Target, a TnsA endonuclease N-terminal domain-containing protein from Gammaproteobacteria: MSGTFKGLTQAQIDRRLKDGRGQGQGSDYKPFIYTRDVSSLGRSHRLPGSKTRRLHHLLSDLELAIFLTLDRSPHVTDIREQFPMRVEDTVRIAEELGLPHGCYKGTPQVLTSDFLVDFEDPQRPSIAIQAKYSTDLQKPEVNER

Starting antibody Fv: VH: QVQLVQSGAEVKKPGASVKVSCKASGYTFTISLISWVRQAPGQGLEWMGVILSNGHTEYAQKLQGRVTMTTDTSTSTAYMELRSLRSDDTAVYYCARILSLSGIVWGQGTTVTVSS VL: DIQMTQSPSSLSASVGDRVTITCRASEDIYNLLSWYQQKPGKAPKLLIYAADNLKTGVPSRFSGSGSGTDFTLTISSLQPEDFATYYCQQLWGFGTFGQGTKLEIK

Co-folded model of the target and the binder:
Amino acid sequence: MSGTFKGLTQAQIDRRLKDGRGQGQGSDYKPFIYTRDVSSLGRSHRLPGSKTRRLHHLLSDLELAIFLTLDRSPHVTDIREQFPMRVEDTVRIAEELGLPHGCYKGTPQVLTSDFLVDFEDPQRPSIAIQAKYSTDLQKPEVNER
Amino acid sequence: QVQLVQSGAEVKKPGASVKVSCKASGYTFTISLISWVRQAPGQGLEWMGVILSNGHTEYAQKLQGRVTMTTDTSTSTAYMELRSLRSDDTAVYYCARILSLSGIVWGQGTTVTVSS
Amino acid sequence: DIQMTQSPSSLSASVGDRVTITCRASEDIYNLLSWYQQKPGKAPKLLIYAADNLKTGVPSRFSGSGSGTDFTLTISSLQPEDFATYYCQQLWGFGTFGQGTKLEIK
């Protein structure tokens, strides 16, 4: 049964970024991928977050399970699902590690972290969580700058 | 085809610590989400905590401060350490690897006996 | 922590009977509930996930229902191998189990 992973053209990527996807925090955050953007064999879920007071877009049962763990944690203050990484950074890192980088008709694709998590302690750095990826490309620490 | 093999039974005195290991074997060594559950003799299942693939942990409130869960990705092994042991910590300790809501693999259990 | 109240705590039944076991969550957990079977000396075995989804390889006489706070496990016609203890577990925060229901032969 085919997945419906379709790549994005550069114009589609630019449009999502212009629309503010990947921007914001808390209730104002817009994920790069909404549940409506994918057709998949796995279950997708839309669930209100108790910490963020917004609807979260979760693309699998495992992502849901991870989200529910984070949403009940007293240490977590924000949870940003489907967080886009900068393409120039992921392309550079893939070359340094000798790994292939996803492309669609010549356009490098936007990689996303399943979650970017912020903590109550401001000295504690945000962490990226990937539900199913086994390579290091899916676990970059987001440099808050 | 993935199995979780836990360390062997332990006998401890009150006040000591115990560290139980849970090693993934087989085709894939990815540790994505490991839950720890214990069961005292004749009692029900008690959730202890969970560790995510990135090292983030969440512990049962009852055990906060006495438990530490860690992983060693180079050996595909998860660890649970329980400190300041009491007699009511006597139980079988299980690890469970969670790949999805339906994809749960349990270790065989480790008996820990705390007696004075 | 979300509390899970399971009933009954024990149940005697005969082969061929239909039995139901209930589980109530202290908060709305949507469909995020699993049912397990445990036999003495063994690790728990997953039967039902996400309230009503039968795990592959589990006999179709097992079924689950419910959402929100109230959930039910049903065994439509008991077999000799079904005598065991049954647990529910809520998955929000991967927290608590119900206290268990011991199903014994009458």

The site combined a helix, from D61 to R72, with hydrophobic strand residues including L47, F119, I127 and I129. Antibody residues are marked HC (heavy chain) or LC (light chain) and numbered sequentially along each chain; unmarked residues are the target's. Initially, HC N54 and HC H56 in CDR-H2 faced the strands, while HC L33 and HC L101 met I66 and D61, respectively. LC W92 in CDR-L3 covered L47, L68 and R72, and LC E27 formed a salt bridge with R72.

All structures and outcomes here were computed, and none was confirmed by experiment. Each trial made substitutions in the template, the best design up to that point.

Trial 1 combined HC S to M at position 32, LC A to H at position 50 and LC W to L at position 92. Computed binding was far weaker. The variant had no reliable placement, so its contacts were unknown. Only LC W92 had made substantial contact, making its loss a plausible but unisolated cause.

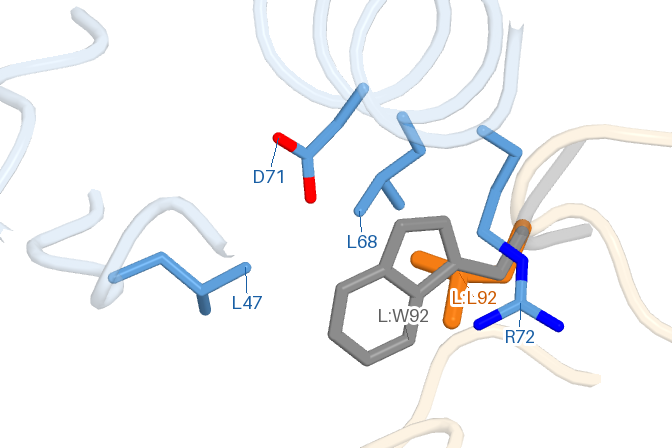
LC W to L at position 92 is shown near L47, L68 and R72, with the old side chain gray, the new orange and target residues blue. Here and below, any dashes link polar atoms that lie close in one sampled model; the discussion ignores those that don't recur across predictions.

Trial 2 changed HC H to F at position 56 and HC L to P at position 99. This likely made a tighter binder, which became the template. HC H56 had touched F119 and I127; in a shifted pose, HC F56 nestled among L70, S73, V76 and F119. A nonpolar ring probably suited this largely hydrophobic patch better than histidine's polar one. HC P99 only grazed the target, like the leucine before it, but may have contributed by reshaping CDR-H3.

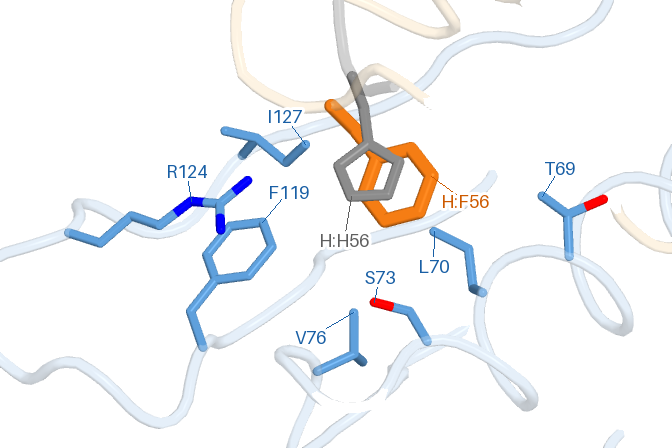
HC H to F at position 56 is shown near L70, V76 and F119.

Trial 3 introduced HC S to D at position 100, LC Y to M at position 30 and LC G to N at position 93. The prediction called binding greatly weakened, with no dependable pose. LC Y30 had rested on L47 and L68, and the LC G93 backbone had hydrogen-bonded to T69. Losing the ring or crowding the glycine's position could have hurt.

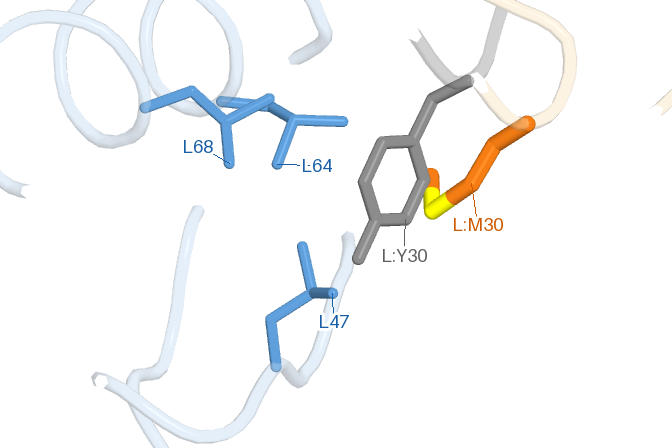
LC Y to M at position 30 is shown near L47, L64 and L68.

Trial 4 applied HC T to Y at position 28 and HC F to L at position 29, yielding a predicted looser binder. HC F29 had leaned on Y133, whereas neither new residue kept a consistent contact. The pose moved and HC L52 left I129, suggesting that changes in CDR-H1 could unsettle the neighboring loop.

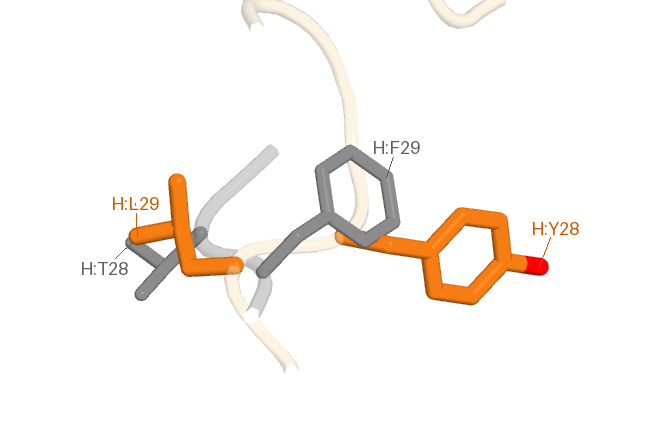
HC T to Y at position 28 and HC F to L at position 29 are shown.

Trial 5 brought HC L to I at position 33, HC F to L at position 56 and HC R to D at position 97. The set was predicted to be strongly affinity-reducing, and no trustworthy pose emerged. Removing the ring from the F119 patch was one possible cause, alongside a charge reversal at the base of CDR-H3 and altered branching beside I66.

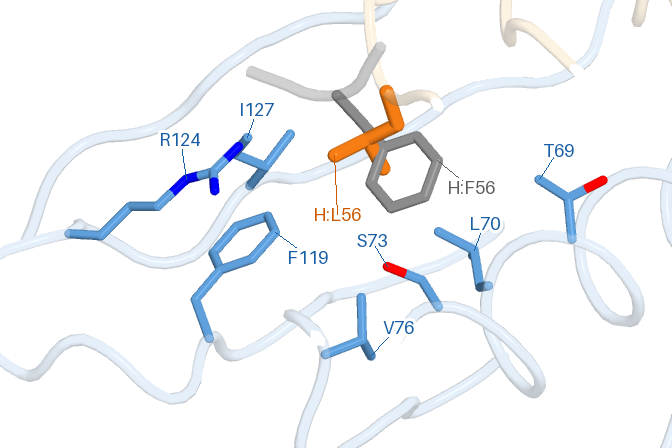
HC F to L at position 56 is shown near L70, V76 and F119.

In trial 6, the binder bearing HC S to N at position 32, HC G to R at position 55 and LC W to P at position 92 was expected to stick better than the template, and replaced it. HC R55 kept the backbone hydrogen bond to R124 and added contact with I127, plausibly through arginine's long aliphatic stem. LC P92 gave up tryptophan's hydrogen bond to the L68 backbone but lay against L68 and R72, so a large aromatic appeared dispensable there. HC N32 had no lasting contact.

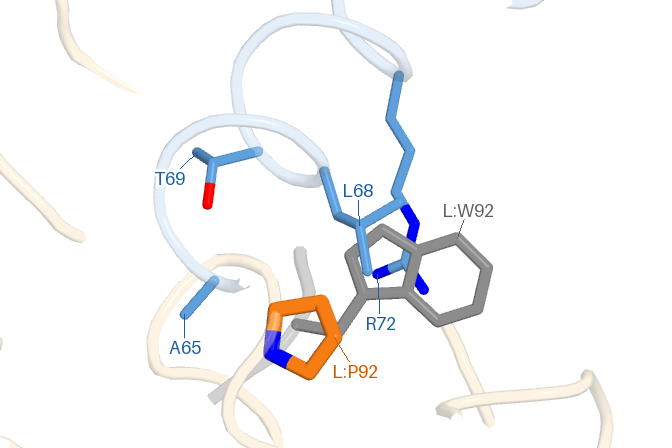
LC W to P at position 92 is shown near L68 and R72.

Trial 7 combined HC I to S at position 98, LC L to K at position 32 and LC F to L at position 94. Binding was computed to be weaker. LC L32 had lain along D61, L64 and A65, and LC F94 along L62, A65 and I66. In the altered pose, LC K32 reached L68 and formed a salt bridge with D71, while LC L94 met T69. The charge pair apparently did not repay the lost hydrophobic fit on the helix.

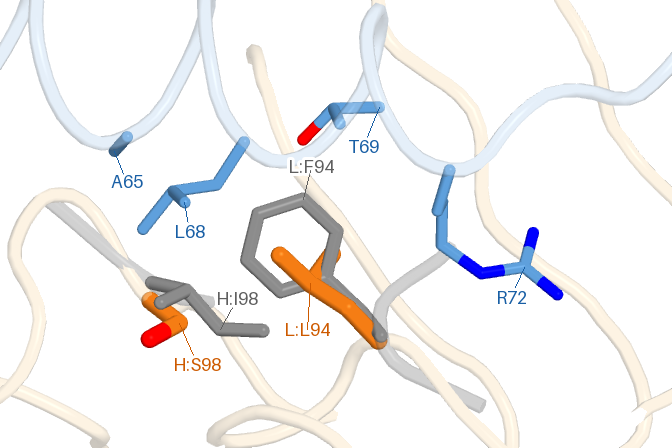
LC F to L at position 94 and HC I to S at position 98 are shown with A65 and T69.

Trial 8 changed HC F to Y at position 56, LC A to H at position 50 and LC G to R at position 93, likely making a looser binder. HC Y56 retained the hydrophobic patch and hydrogen-bonded to S73. LC R93 exchanged glycine's backbone bond to T69 for packing against T69 and R72 and a bond to the R72 backbone. The pose moved, and these reasonable-looking contacts did not explain the decline.

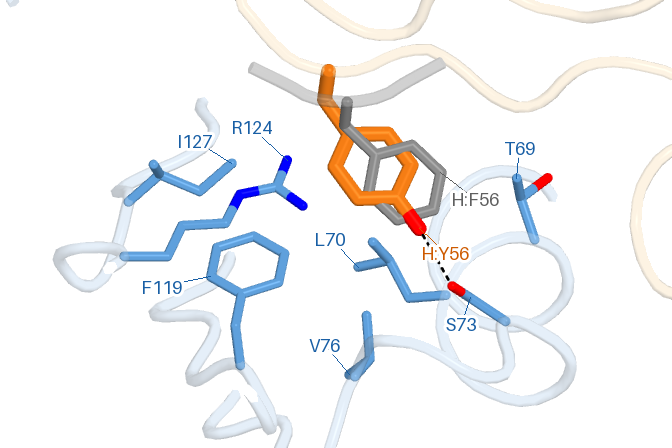
HC F to Y at position 56 is shown near S73, V76 and F119.

Trial 9 introduced HC F to H at position 56 and LC P to W at position 92. The prediction was for much weakened binding, without a credible pose. Both substitutions restored starting residues, which suggested that phenylalanine at the F119 patch, proline beside L68, or both supported the template.

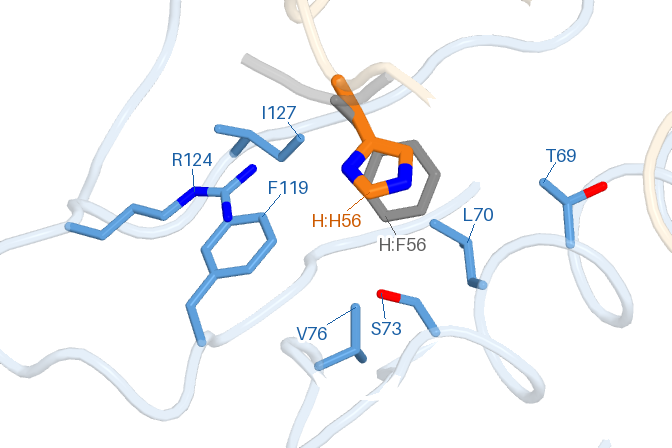
HC F to H at position 56 is shown near L70, F119 and I127.

Trial 10 applied HC F to Y at position 29 and HC F to N at position 56, yielding a far looser binder in the prediction. Its placement was uncertain. HC F29 no longer had a stable contact in this template, so suspicion fell mainly on offering a small polar amide to the hydrophobic patch.

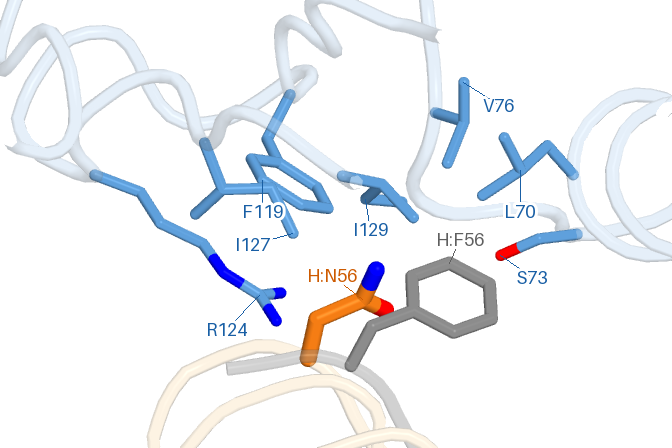
HC F to N at position 56 is shown near V76, F119 and I127.

Trial 11 brought HC R to I at position 97, HC S to N at position 100 and LC G to P at position 93. Together they were modelled as affinity-reducing. HC I97 still touched Y133 but lacked arginine's hydrogen bond to it. LC P93 lost the backbone bond to T69, perhaps because proline has neither an amide hydrogen nor glycine's flexibility.

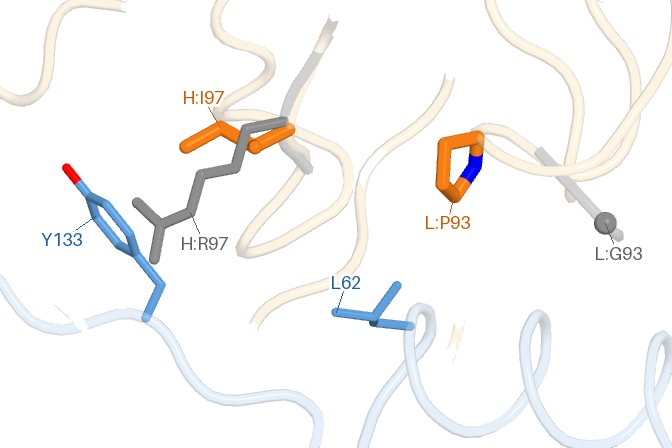
LC G to P at position 93 and HC R to I at position 97 are shown with L62 and Y133.

In trial 12, the binder with LC E to Y at position 27, LC N to Q at position 31 and LC L to M at position 91 was predicted to hold the target better, and became the template. LC E27 had by then lost its salt bridge, and LC Y27 hydrogen-bonded to R72. LC Q31 turned a glancing contact with R43 into a hydrogen bond, possibly through its extra reach. LC M91, like the leucine, only brushed A65.

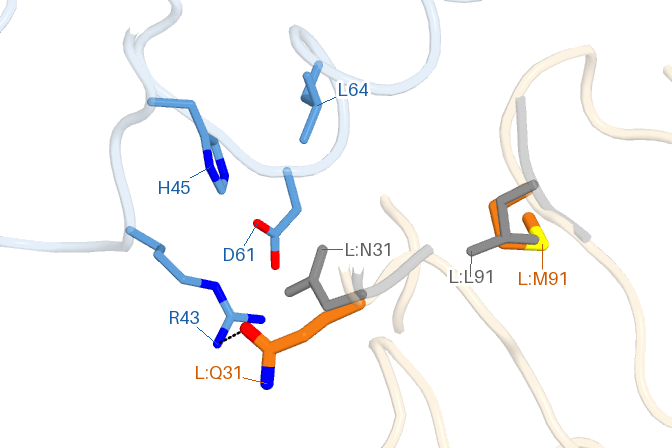
LC N to Q at position 31 and LC L to M at position 91 are shown with R43, D61 and L64.

Trial 13 combined HC L to P at position 33 and HC N to G at position 54. Computed binding was tighter, and both were carried forward. HC L33 had most recently touched L62, whereas HC P33 sat on I66; HC position 54 stayed free of the target. Nearby, HC T28 gained Y133, HC I31 gained Q130 and HC N32 hydrogen-bonded to the A131 backbone, although HC R55 lost its bond to R124. Proline and glycine alter backbone preferences, so the benefit may have come from repositioning their neighbors.

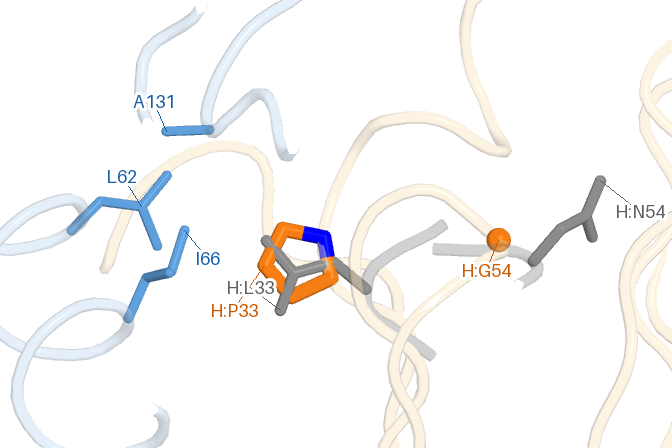
HC L to P at position 33 and HC N to G at position 54 are shown with L62, I66 and A131.

Trial 14 changed HC L to R at position 101 and LC P to Q at position 92, likely making a far looser binder. HC L101 had rested against D61 and LC P92 against L68. Arginine near aspartate might seem attractive, but no reliable pose supported a salt bridge. Both positions may have preferred their nonpolar residues.

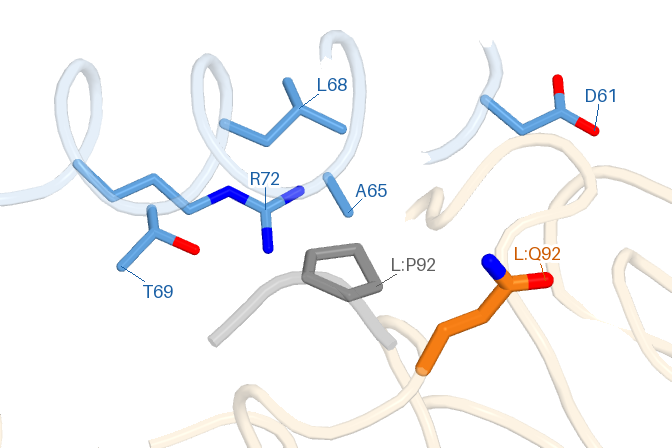
LC P to Q at position 92 is shown near A65, L68 and R72.

Trial 15 introduced HC T to L at position 28 and HC E to T at position 58. Predicted binding was about unchanged, and the template stayed. HC L28 met Y133 as threonine had, and HC position 58 skimmed T69 either way, suggesting some tolerance at both positions.

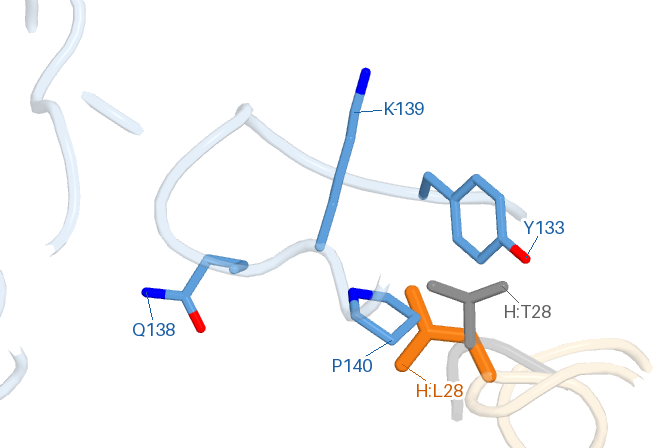
HC T to L at position 28 is shown near Y133 and P140.

Trial 16 applied HC I to V at position 31 and LC L to N at position 32, yielding a much looser modelled binder. HC V31 kept Y133 but traded Q130 for K132. LC N32 retained L64 while losing D61 and A65, and both LC Y30 and LC P92 came away from L68. A polar residue here probably loosened the light chain's seat on the helix, though the valine could have shared responsibility.

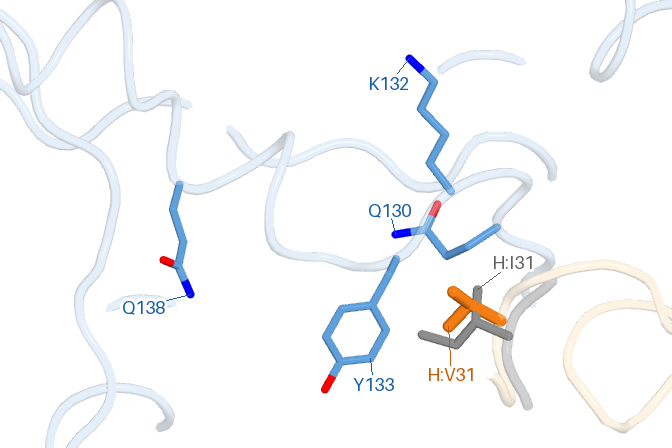
HC I to V at position 31 is shown near Q130, K132 and Y133.

Trial 17 brought HC R to D at position 55, LC Q to Y at position 31 and LC L to A at position 32. They were computed to be strongly affinity-reducing. HC D55 lost arginine's contact with I127 and its hydrogen bond to the A128 backbone, while LC A32 scarcely reached the helix. LC Y31 found H45 in the displaced pose, apparently too little to compensate.

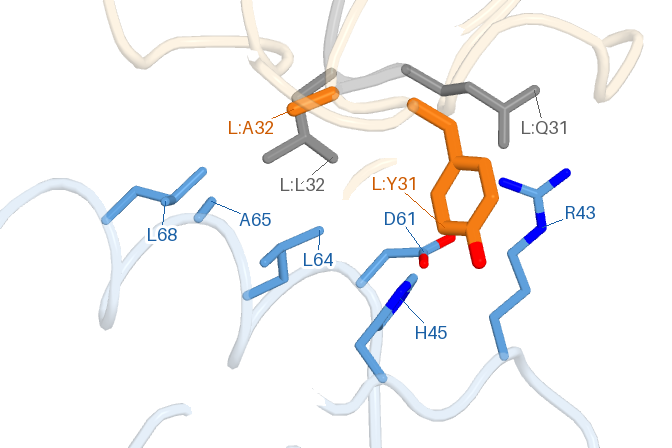
LC L to A at position 32 and LC Q to Y at position 31 are shown with H45, L64 and L68.

The best design came from trial 13 and included the substitutions of trials 2, 6 and 12. It had a confidently modelled interface and far better predicted binding than the start: VH: QVQLVQSGAEVKKPGASVKVSCKASGYTFTINPISWVRQAPGQGLEWMGVILSGRFTEYAQKLQGRVTMTTDTSTSTAYMELRSLRSDDTAVYYCARIPSLSGIVWGQGTTVTVSS VL: DIQMTQSPSSLSASVGDRVTITCRASYDIYQLLSWYQQKPGKAPKLLIYAADNLKTGVPSRFSGSGSGTDFTLTISSLQPEDFATYYCQQMPGFGTFGQGTKLEIK

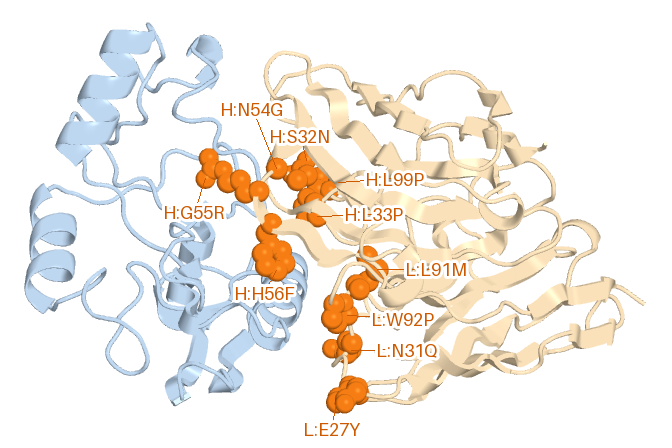
The whole final complex is shown with the target pale blue, the binder pale orange and side chains that differ from the start as orange spheres.

Because substitutions always came in groups, preferences at single positions remained inferences. The predictions favored phenylalanine at HC position 56, against L70, V76, F119, I127 and I129, flanked by hydrophobic HC L52 and long-chained HC R55. Along the helix they favored aromatic or aliphatic side chains at LC Y30, LC L32, LC F94 and HC L101, compact prolines at HC position 33 and LC position 92, and LC G93 for its backbone bond to T69. HC R55, HC S53 and HC N32 supplied hydrogen bonds to the target backbone at A128, Q130 and A131, with HC I31 covering Q130 and Y133. The predictions went against designs that made HC position 56 smaller or more polar, made LC position 32 tiny or polar, replaced LC G93, or gave up hydrophobic fit on the helix for a salt bridge.